A lysine on one of the target's helices puts a positive charge beside a patch of small and branched nonpolar side chains, with an aspartate and several loops completing the site. The target is a PTS EIIA type-4 domain-containing protein from Solobacterium, possibly a single domain of it, and the binder is a 126-residue nanobody. All structures and effects on binding described here come from computation, not from experiment.

Target sequence: MIPILIATHGGLAKAYFETAELLAGSITDVYTIGLYHEDSVDEFANSIEKIITDNEHLLIFVDILGGSPCISVAKNIKKGLDCECIVGINLPLFLEALTSRGSLQSARQLKEIILEFKDESILDLKKL

Starting nanobody: DVQLVESGGGLVQAGGSLRLSCAASGFTSGYYTEYWGRQAPGKGREWVSGIEGVAGGTAYASSVKGRFTISRDNAKNTLYLQMNNLKPEDTALYYCVKDYLDLDSDSDDLEYYEYWGQGTQVTVSS

Predicted complex (target, then binder):
């Protein structure tokens, strides 16, 4: 099972996990971490590093480009740690990752599927 | 030509105050997080205080919380550390660090860099 980390500011990561369980039932091999206003960015980055090290083929979602979750992952990738990261998350993308990961062999394959799906995940209702 | 230059260090008596500056130049379009660290003689580096660039959150090591205040002047591209009620154990070389994600590159590769200043000495006498 390809593990997934959601790393965000505040409670957003936990909210994605809890909502996915509401919609799809119990899920495993999903990690969440949130950065709150007075949290140490250094300790946050160290926690992400541990999750990457403990989990082969980790796919990471982060909330916004250039935020501390994003930069923390970029730092670990530059160190040579093996993971894949998508900047940006919405519920359809996360649910697609959960349903697709079981039939895939690598986080890179899963990332490619999610990125191809992204244009179907946010739509103009009036153009349907 | 990226540079981080610290200033504002010096000799101060216990209970005194200093304000450190870290002036940054050569950075272009991109994102960064930044922090102050320090290194006392014969000891390892210690993270002191950081500021989160997107949300603006500040964090402090427990040893300095309540005495030190980190801030940033975006117009001057300068990071500050206001150090109050200084103690002899605060004696160290203080340095700033930026973790920088460069967006201005034409490269398709990840353009993450870690930059370090050379540091400014703070000496607190009894």
């Amino acid at each position: 099972m390809i593990p997934i980390l959601i790393a965000t500011h505040g409670g957003l990561a936990k909210a994605y996990f809890e909502t996915a369980e509401l919609l799809a039932g119990s899920i495993t091999d999903v990690y969440t971490i949130g950065l709150y206003h007075e949290d140490s960015v250094d300790e946050f980055a160290n926690s992400i590093e541990k999750i990457i090290t403990d989990n082969e083929h980790l796919l990471i979602f982060v909330d916004i480009l250039g935020g501390s979750p994003c930069i923390s992952v970029a730092k670990n990738i530059k160190k040579g740690l093996d993971c894949e990261c998508i900047v940006g998350i919405n519920l359809p993308l996360f649910l697609e990752a959960l349903t697709s990961r079981g039939s895939l062999q690598s986080a890179r394959q899963l990332k490619e599927i999610i990125l191809e799906f992204k244009d179907e995940s946010i739509l103009d209702l009036k153009k349907l | 030509d990226v540079q981080l230059v610290e200033s504002g260090g010096g000799l101060v008596q216990a209970g005194g105050s200093l304000r450190l500056s870290c002036a940054a130049s050569g950075f272009t379009s991109g994102y960064y997080t930044e922090y102050w660290g320090r290194q006392a003689p014969g000891k390892g580096r210690e993270w002191v205080s950081g500021i989160e660039g997107v949300a603006g959150g500040t964090a402090y090591a427990s040893s300095v919380k309540g005495r030190f205040t980190i801030s940033r002047d975006n117009a001057k591209n300068t990071l500050y550390l206001q150090m109050n009620n200084l103690k002899p154990e605060d004696t160290a070389l203080y340095y700033c660090v930026k973790d920088y994600l460069d967006l201005d590159s034409d490269s398709d590769d990840l353009e993450y860099y870690e930059y370090w200043g050379q540091g400014t000495q703070v000496t607190v006498s009894s």

Numbering runs sequentially along each chain, not by an antibody scheme. Initially, the binder's CDR1 and CDR2 lie mainly against target residues Leu65 to Ser68, framework Trp47 meets target Ser40 and Asp42, and CDR3 rests on the helix bearing that lysine, Lys75. Each candidate mutates the best binder so far, the incumbent, and is compared with it.

The first candidate combines L110K and Y112A in CDR3, and the modelled interaction gets much weaker. Leu110 packs against target Ala74 and Ile77, whereas lysine finds no steady partner. Ala112 still touches target Ala74 and Lys75, and its backbone hydrogen-bonds to Lys78, but the ring is gone. Lost nonpolar cover and added positive charge near target lysines are both plausible causes.

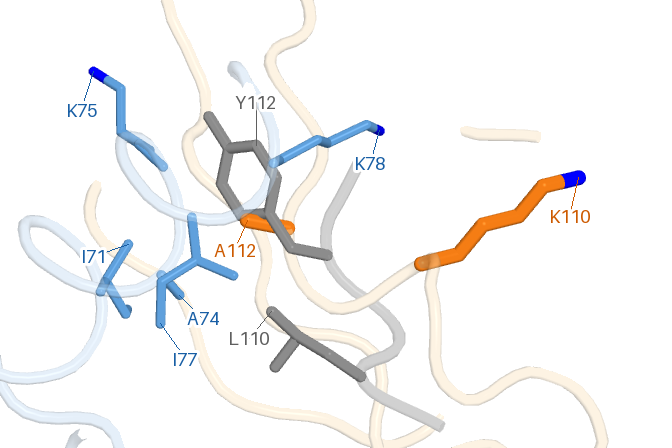
L110K and Y112A near target Ala74, Lys75, Ile77 and Lys78, with old side chains gray, new ones orange and target residues blue. Throughout, dashed lines are the polar contacts of just the one model drawn; the description keeps to bonds found in a majority of the models.

D99Y, also in CDR3, comes out ahead in the prediction. The aspartate only grazes target Ile71 and Lys75, while tyrosine packs on Val41 and Asp42 and hydrogen-bonds to both Asp42 and Lys75. Binder Tyr35 also engages Val41 and Asp42. A ring tipped with a hydroxyl, which can donate and accept hydrogen bonds, appears to suit this greasy spot between opposite charges. This candidate becomes the incumbent.

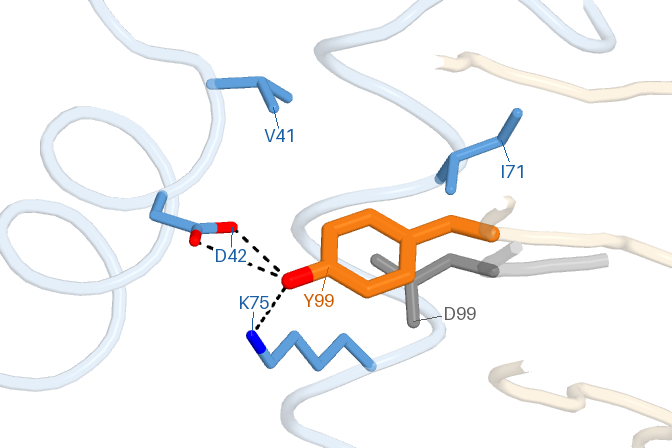
D99Y with target Val41, Asp42, Ile71 and Lys75.

Pairing Y31W in CDR1 with V54N in CDR2 is expected to hurt. Tryptophan loses the tyrosine's packing on target Leu65 and Gly66, and Asn54 trades the valine's contact with Gly66 for packing and a backbone hydrogen bond at Leu65. The new bond evidently does not compensate, though neither mutation can be blamed alone.

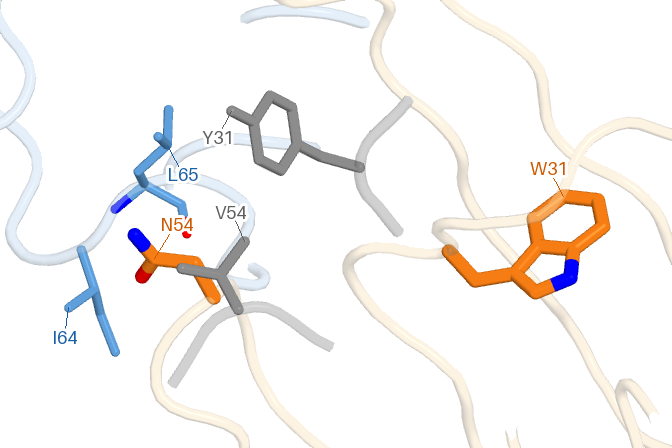
Y31W and V54N near target Ile64 and Leu65, with the old binder laid onto the new pose.

With Y99R, the modelled interaction weakens sharply. Arginine packs on target Ile71 but gives up the tyrosine's hydrogen bonds and its packing on Val41 and Asp42. It also brings a positive charge close to Lys75, which probably compounds the loss.

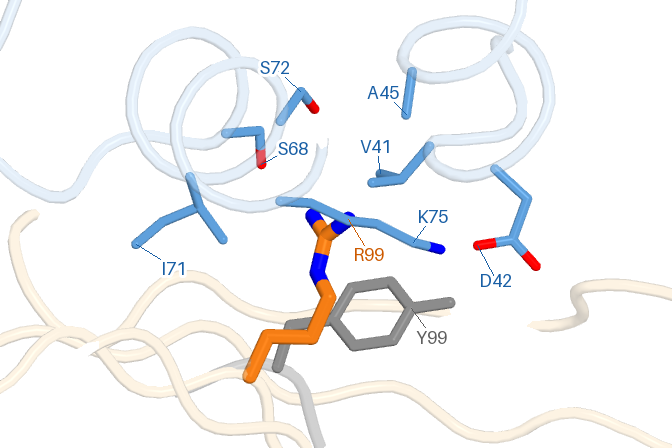
Y99R amid target Val41, Asp42, Ile71 and Lys75.

T33V in CDR1 together with Y112F strengthens the modelled interaction. Valine forfeits the threonine's hydrogen bond to target Ser68 but packs on Val41, Ser68 and Ile71. Phenylalanine keeps the tyrosine's contacts with target Ile71, Ala74, Lys75 and Lys78, so that hydroxyl seems dispensable. Binder Tyr99 gains packing on Ile71 and Lys75, while binder Glu114 loses its salt bridge to Lys75. Better nonpolar packing may explain the joint gain, and both mutations are carried forward.

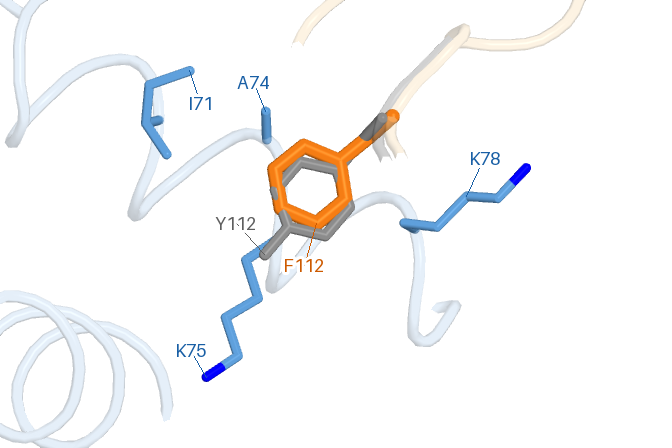
Y112F against target Ile71, Ala74, Lys75 and Lys78.

F112V falls behind in the prediction. Of the helix surface under the ring, valine reaches only target Ala74, and a new salt bridge from binder Glu111 to target Lys78 does not make up the difference. Being nonpolar seems insufficient here without the size to span the helix face.

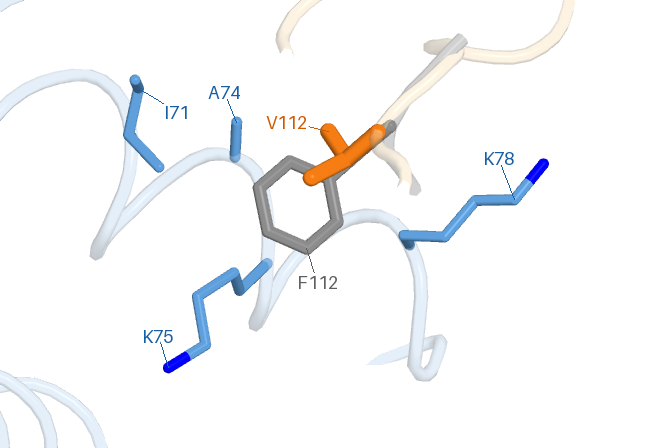
F112V beside target Ile71, Ala74, Lys75 and Lys78.

The reversion Y99D is expected to hurt. Aspartate forms a salt bridge with target Lys75, as does binder Glu114, but the ring's packing and its hydrogen bond to Asp42 disappear. Charge pairing appears to be worth less than filling this space.

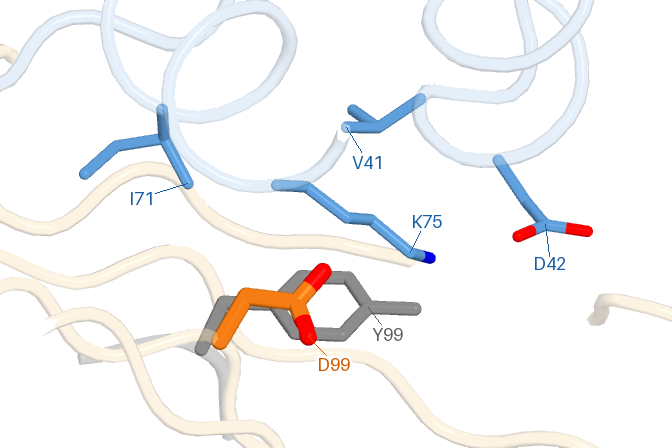
Y99D with target Val41, Asp42, Ile71 and Lys75.

Y31K leaves the predicted interaction essentially unchanged. Lysine packs on target Leu65 and Gly66 as tyrosine does, presumably through its hydrocarbon stem, so a ring is not required for this contact. The incumbent keeps Tyr31.

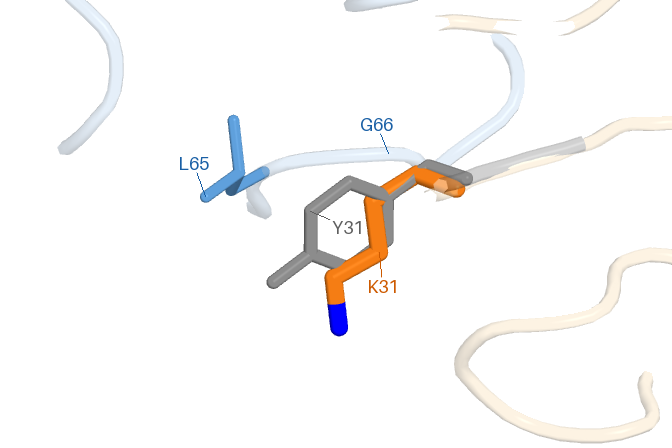
Y31K next to target Leu65 and Gly66.

The candidate carrying A59H in CDR2 and Y100W in CDR3 comes out ahead in the prediction. Alanine touches only target His37, whereas histidine also packs on Leu35 and hydrogen-bonds to the backbone of Tyr36 and His37. Neither residue at position 100 makes steady target contact, although binder Leu103 now reaches target Leu65. The histidine offers the visible explanation, but an indirect effect of tryptophan on CDR3 is also possible. Both enter the incumbent.

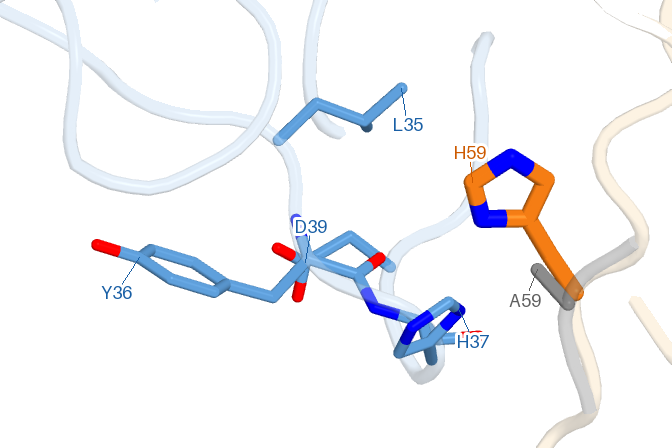
A59H near target Leu35, Tyr36, His37 and Asp39.

Combining G53E and H59G in CDR2 makes no appreciable difference to the prediction. Position 53 has no steady target contact before or after, and Gly59 merely brushes target His37. Binder Val54 picks up target Ile64 and Gly67, which might offset the lost histidine contacts. The incumbent stands.

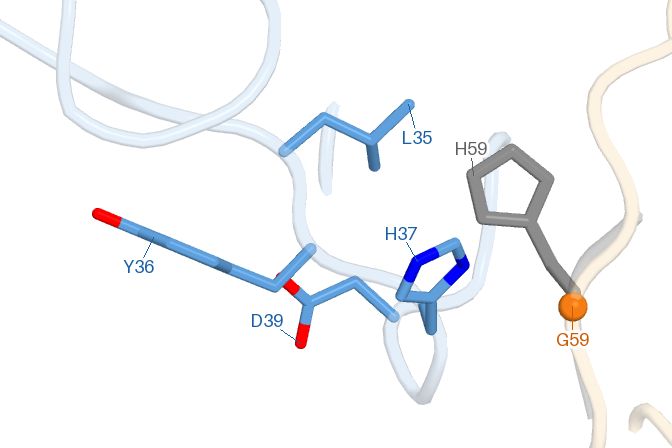
H59G near target Leu35, Tyr36, His37 and Asp39.

Y31I with L103Y in CDR3 makes the modelled interaction far weaker. Isoleucine preserves the packing on target Leu65 and Gly66, but Tyr103 loses the leucine's hold on Leu65. Binder Val33 and Phe112 also slip from target Ser68 and Ile71, respectively. The bulkier residue at 103 may disturb the fit, although the mutations are not separated.

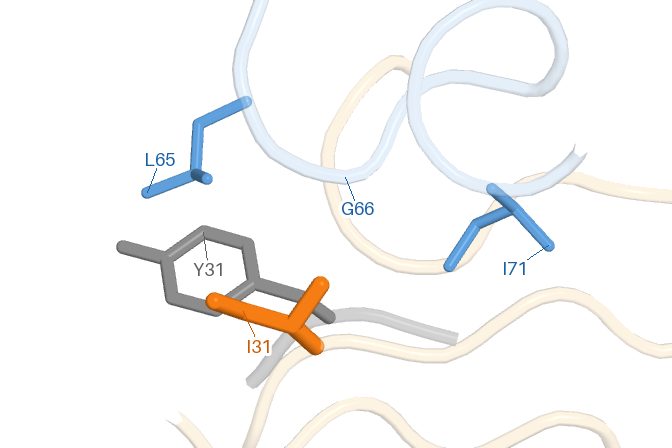
Y31I by target Leu65, Gly66 and Ile71.

Y99I plus L101R, both in CDR3, is expected to hurt badly. Isoleucine retains only the packing on target Ile71 and cannot make the tyrosine's hydrogen bonds. Leu101 lightly touches target Leu65, Cys70, Ile71 and Ala74, while arginine grazes just Leu65. Losing Tyr99 is costly in the earlier candidates, and a charge beside this nonpolar patch may add to the damage.

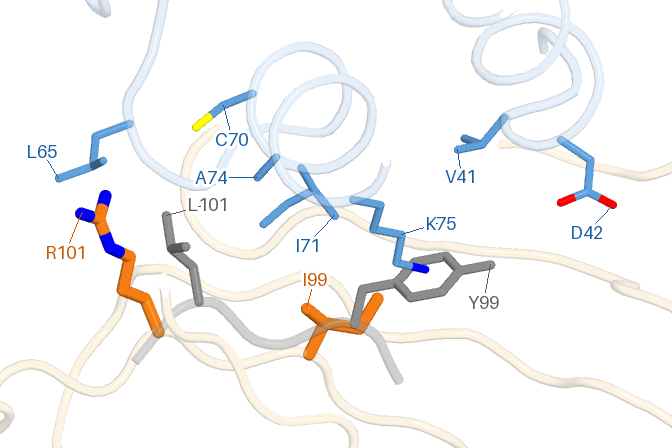
Y99I and L101R among target Val41, Asp42, Leu65, Ile71, Ala74 and Lys75.

H59G on its own comes out level with the incumbent in the prediction. The histidine's backbone hydrogen bonds and its packing on target Leu35 vanish with no other contacts gained. They therefore seem to contribute little, which casts doubt on histidine as the source of the earlier gain. His59 stays.

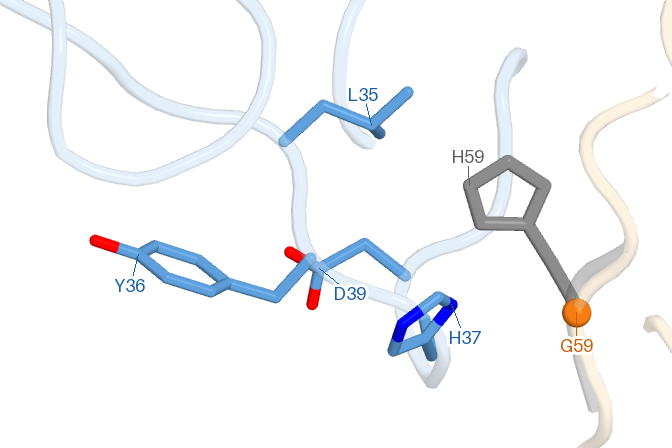
H59G alone, with target Leu35, Tyr36, His37 and Asp39.

E34M in CDR1 lands far behind in the prediction. Glu34 has no steady target contact, yet the methionine variant cannot be placed on the target with confidence. The contacts do not explain this, although an effect on the nanobody's own structure is conceivable.

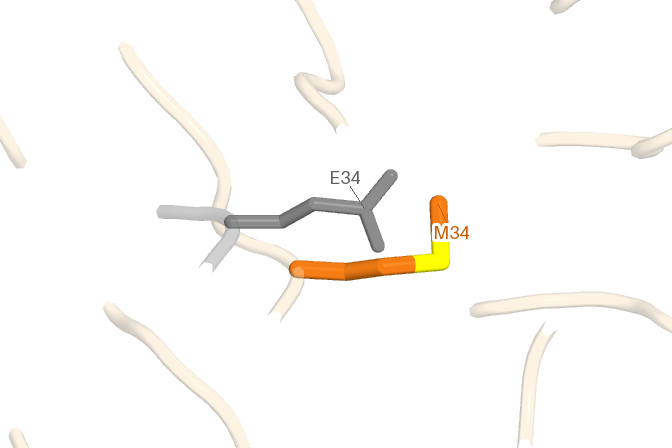
E34M, with no target residue close enough to be drawn.

Y99D, applied to the current incumbent, weakens the modelled interaction greatly. Aspartate again exchanges the tyrosine's network for a salt bridge with target Lys75. Binder Val33 and Tyr35 lose target Val41, and Tyr35 loses its hydrogen bond to Asp42, suggesting that Tyr99 also supports its neighbors. New contacts from binder Trp47 and His59 do not compensate.

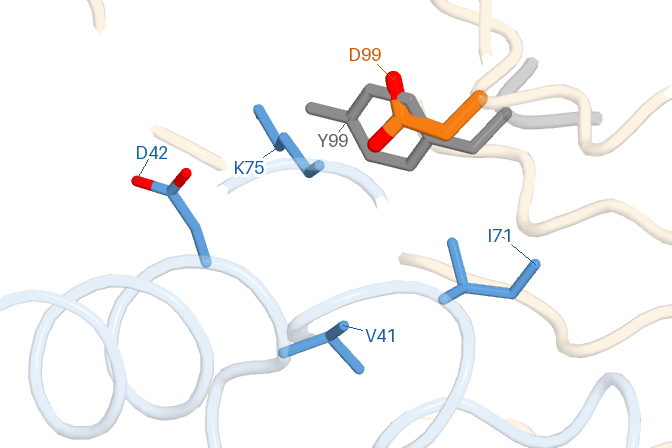
Y99D in this later background, with target Val41, Asp42, Ile71 and Lys75.

H59A together with F112V is expected to hurt severely. Ala59 keeps only target His37, Val112 keeps only Ala74, and binder Tyr99 loses its packing on Val41 and its hydrogen bond to Asp42. Since glycine is tolerated at 59 and F112V alone is unfavorable, the missing ring is the likelier main cause.

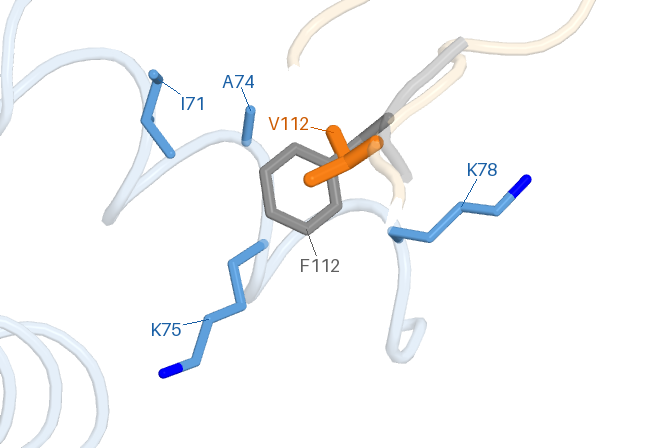
F112V in the double mutant, beside target Ile71, Ala74, Lys75 and Lys78.

The best design overall carries T33V, A59H, D99Y, Y100W and Y112F. It comes out far ahead of the starting nanobody in the prediction, with a confidently modelled interface.

Final nanobody: DVQLVESGGGLVQAGGSLRLSCAASGFTSGYYVEYWGRQAPGKGREWVSGIEGVAGGTHYASSVKGRFTISRDNAKNTLYLQMNNLKPEDTALYYCVKYWLDLDSDSDDLEFYEYWGQGTQVTVSS

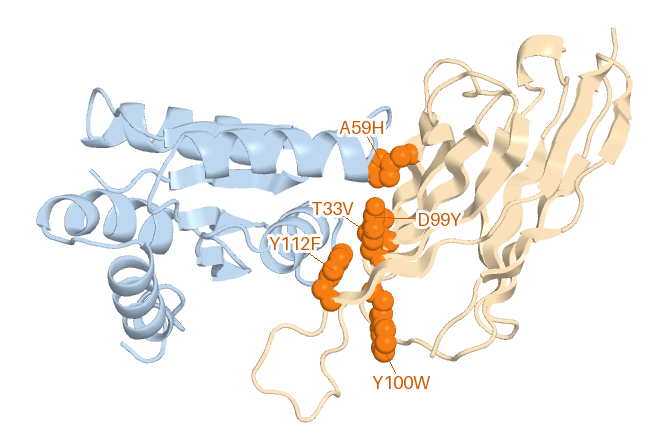
The whole final complex, with the target pale blue, the binder pale orange and side chains that differ from the start as orange spheres.

Against this target, the predictions favor aromatic packing around Val41, Ile71 and Lys75. The clearest preference is for tyrosine at binder position 99, linking target Asp42 and Lys75, with binder Tyr35 alongside. Position 112 favors a ring spanning target Ile71 to Lys78, with no apparent need for a hydroxyl. Valine at 33, leucine at 103 and 110, and Trp100 belong to the favored design, but each is tested only alongside another mutation. Position 59 tolerates glycine, and position 31 accepts lysine, which still reaches target Leu65 and Gly66. The predictions disfavor shrinking the rings at 99 or 112, placing arginine at 99 beside target Lys75, trading broad packing for a salt bridge, and replacing binder Glu34 with methionine, even though that glutamate makes no steady contact with the target.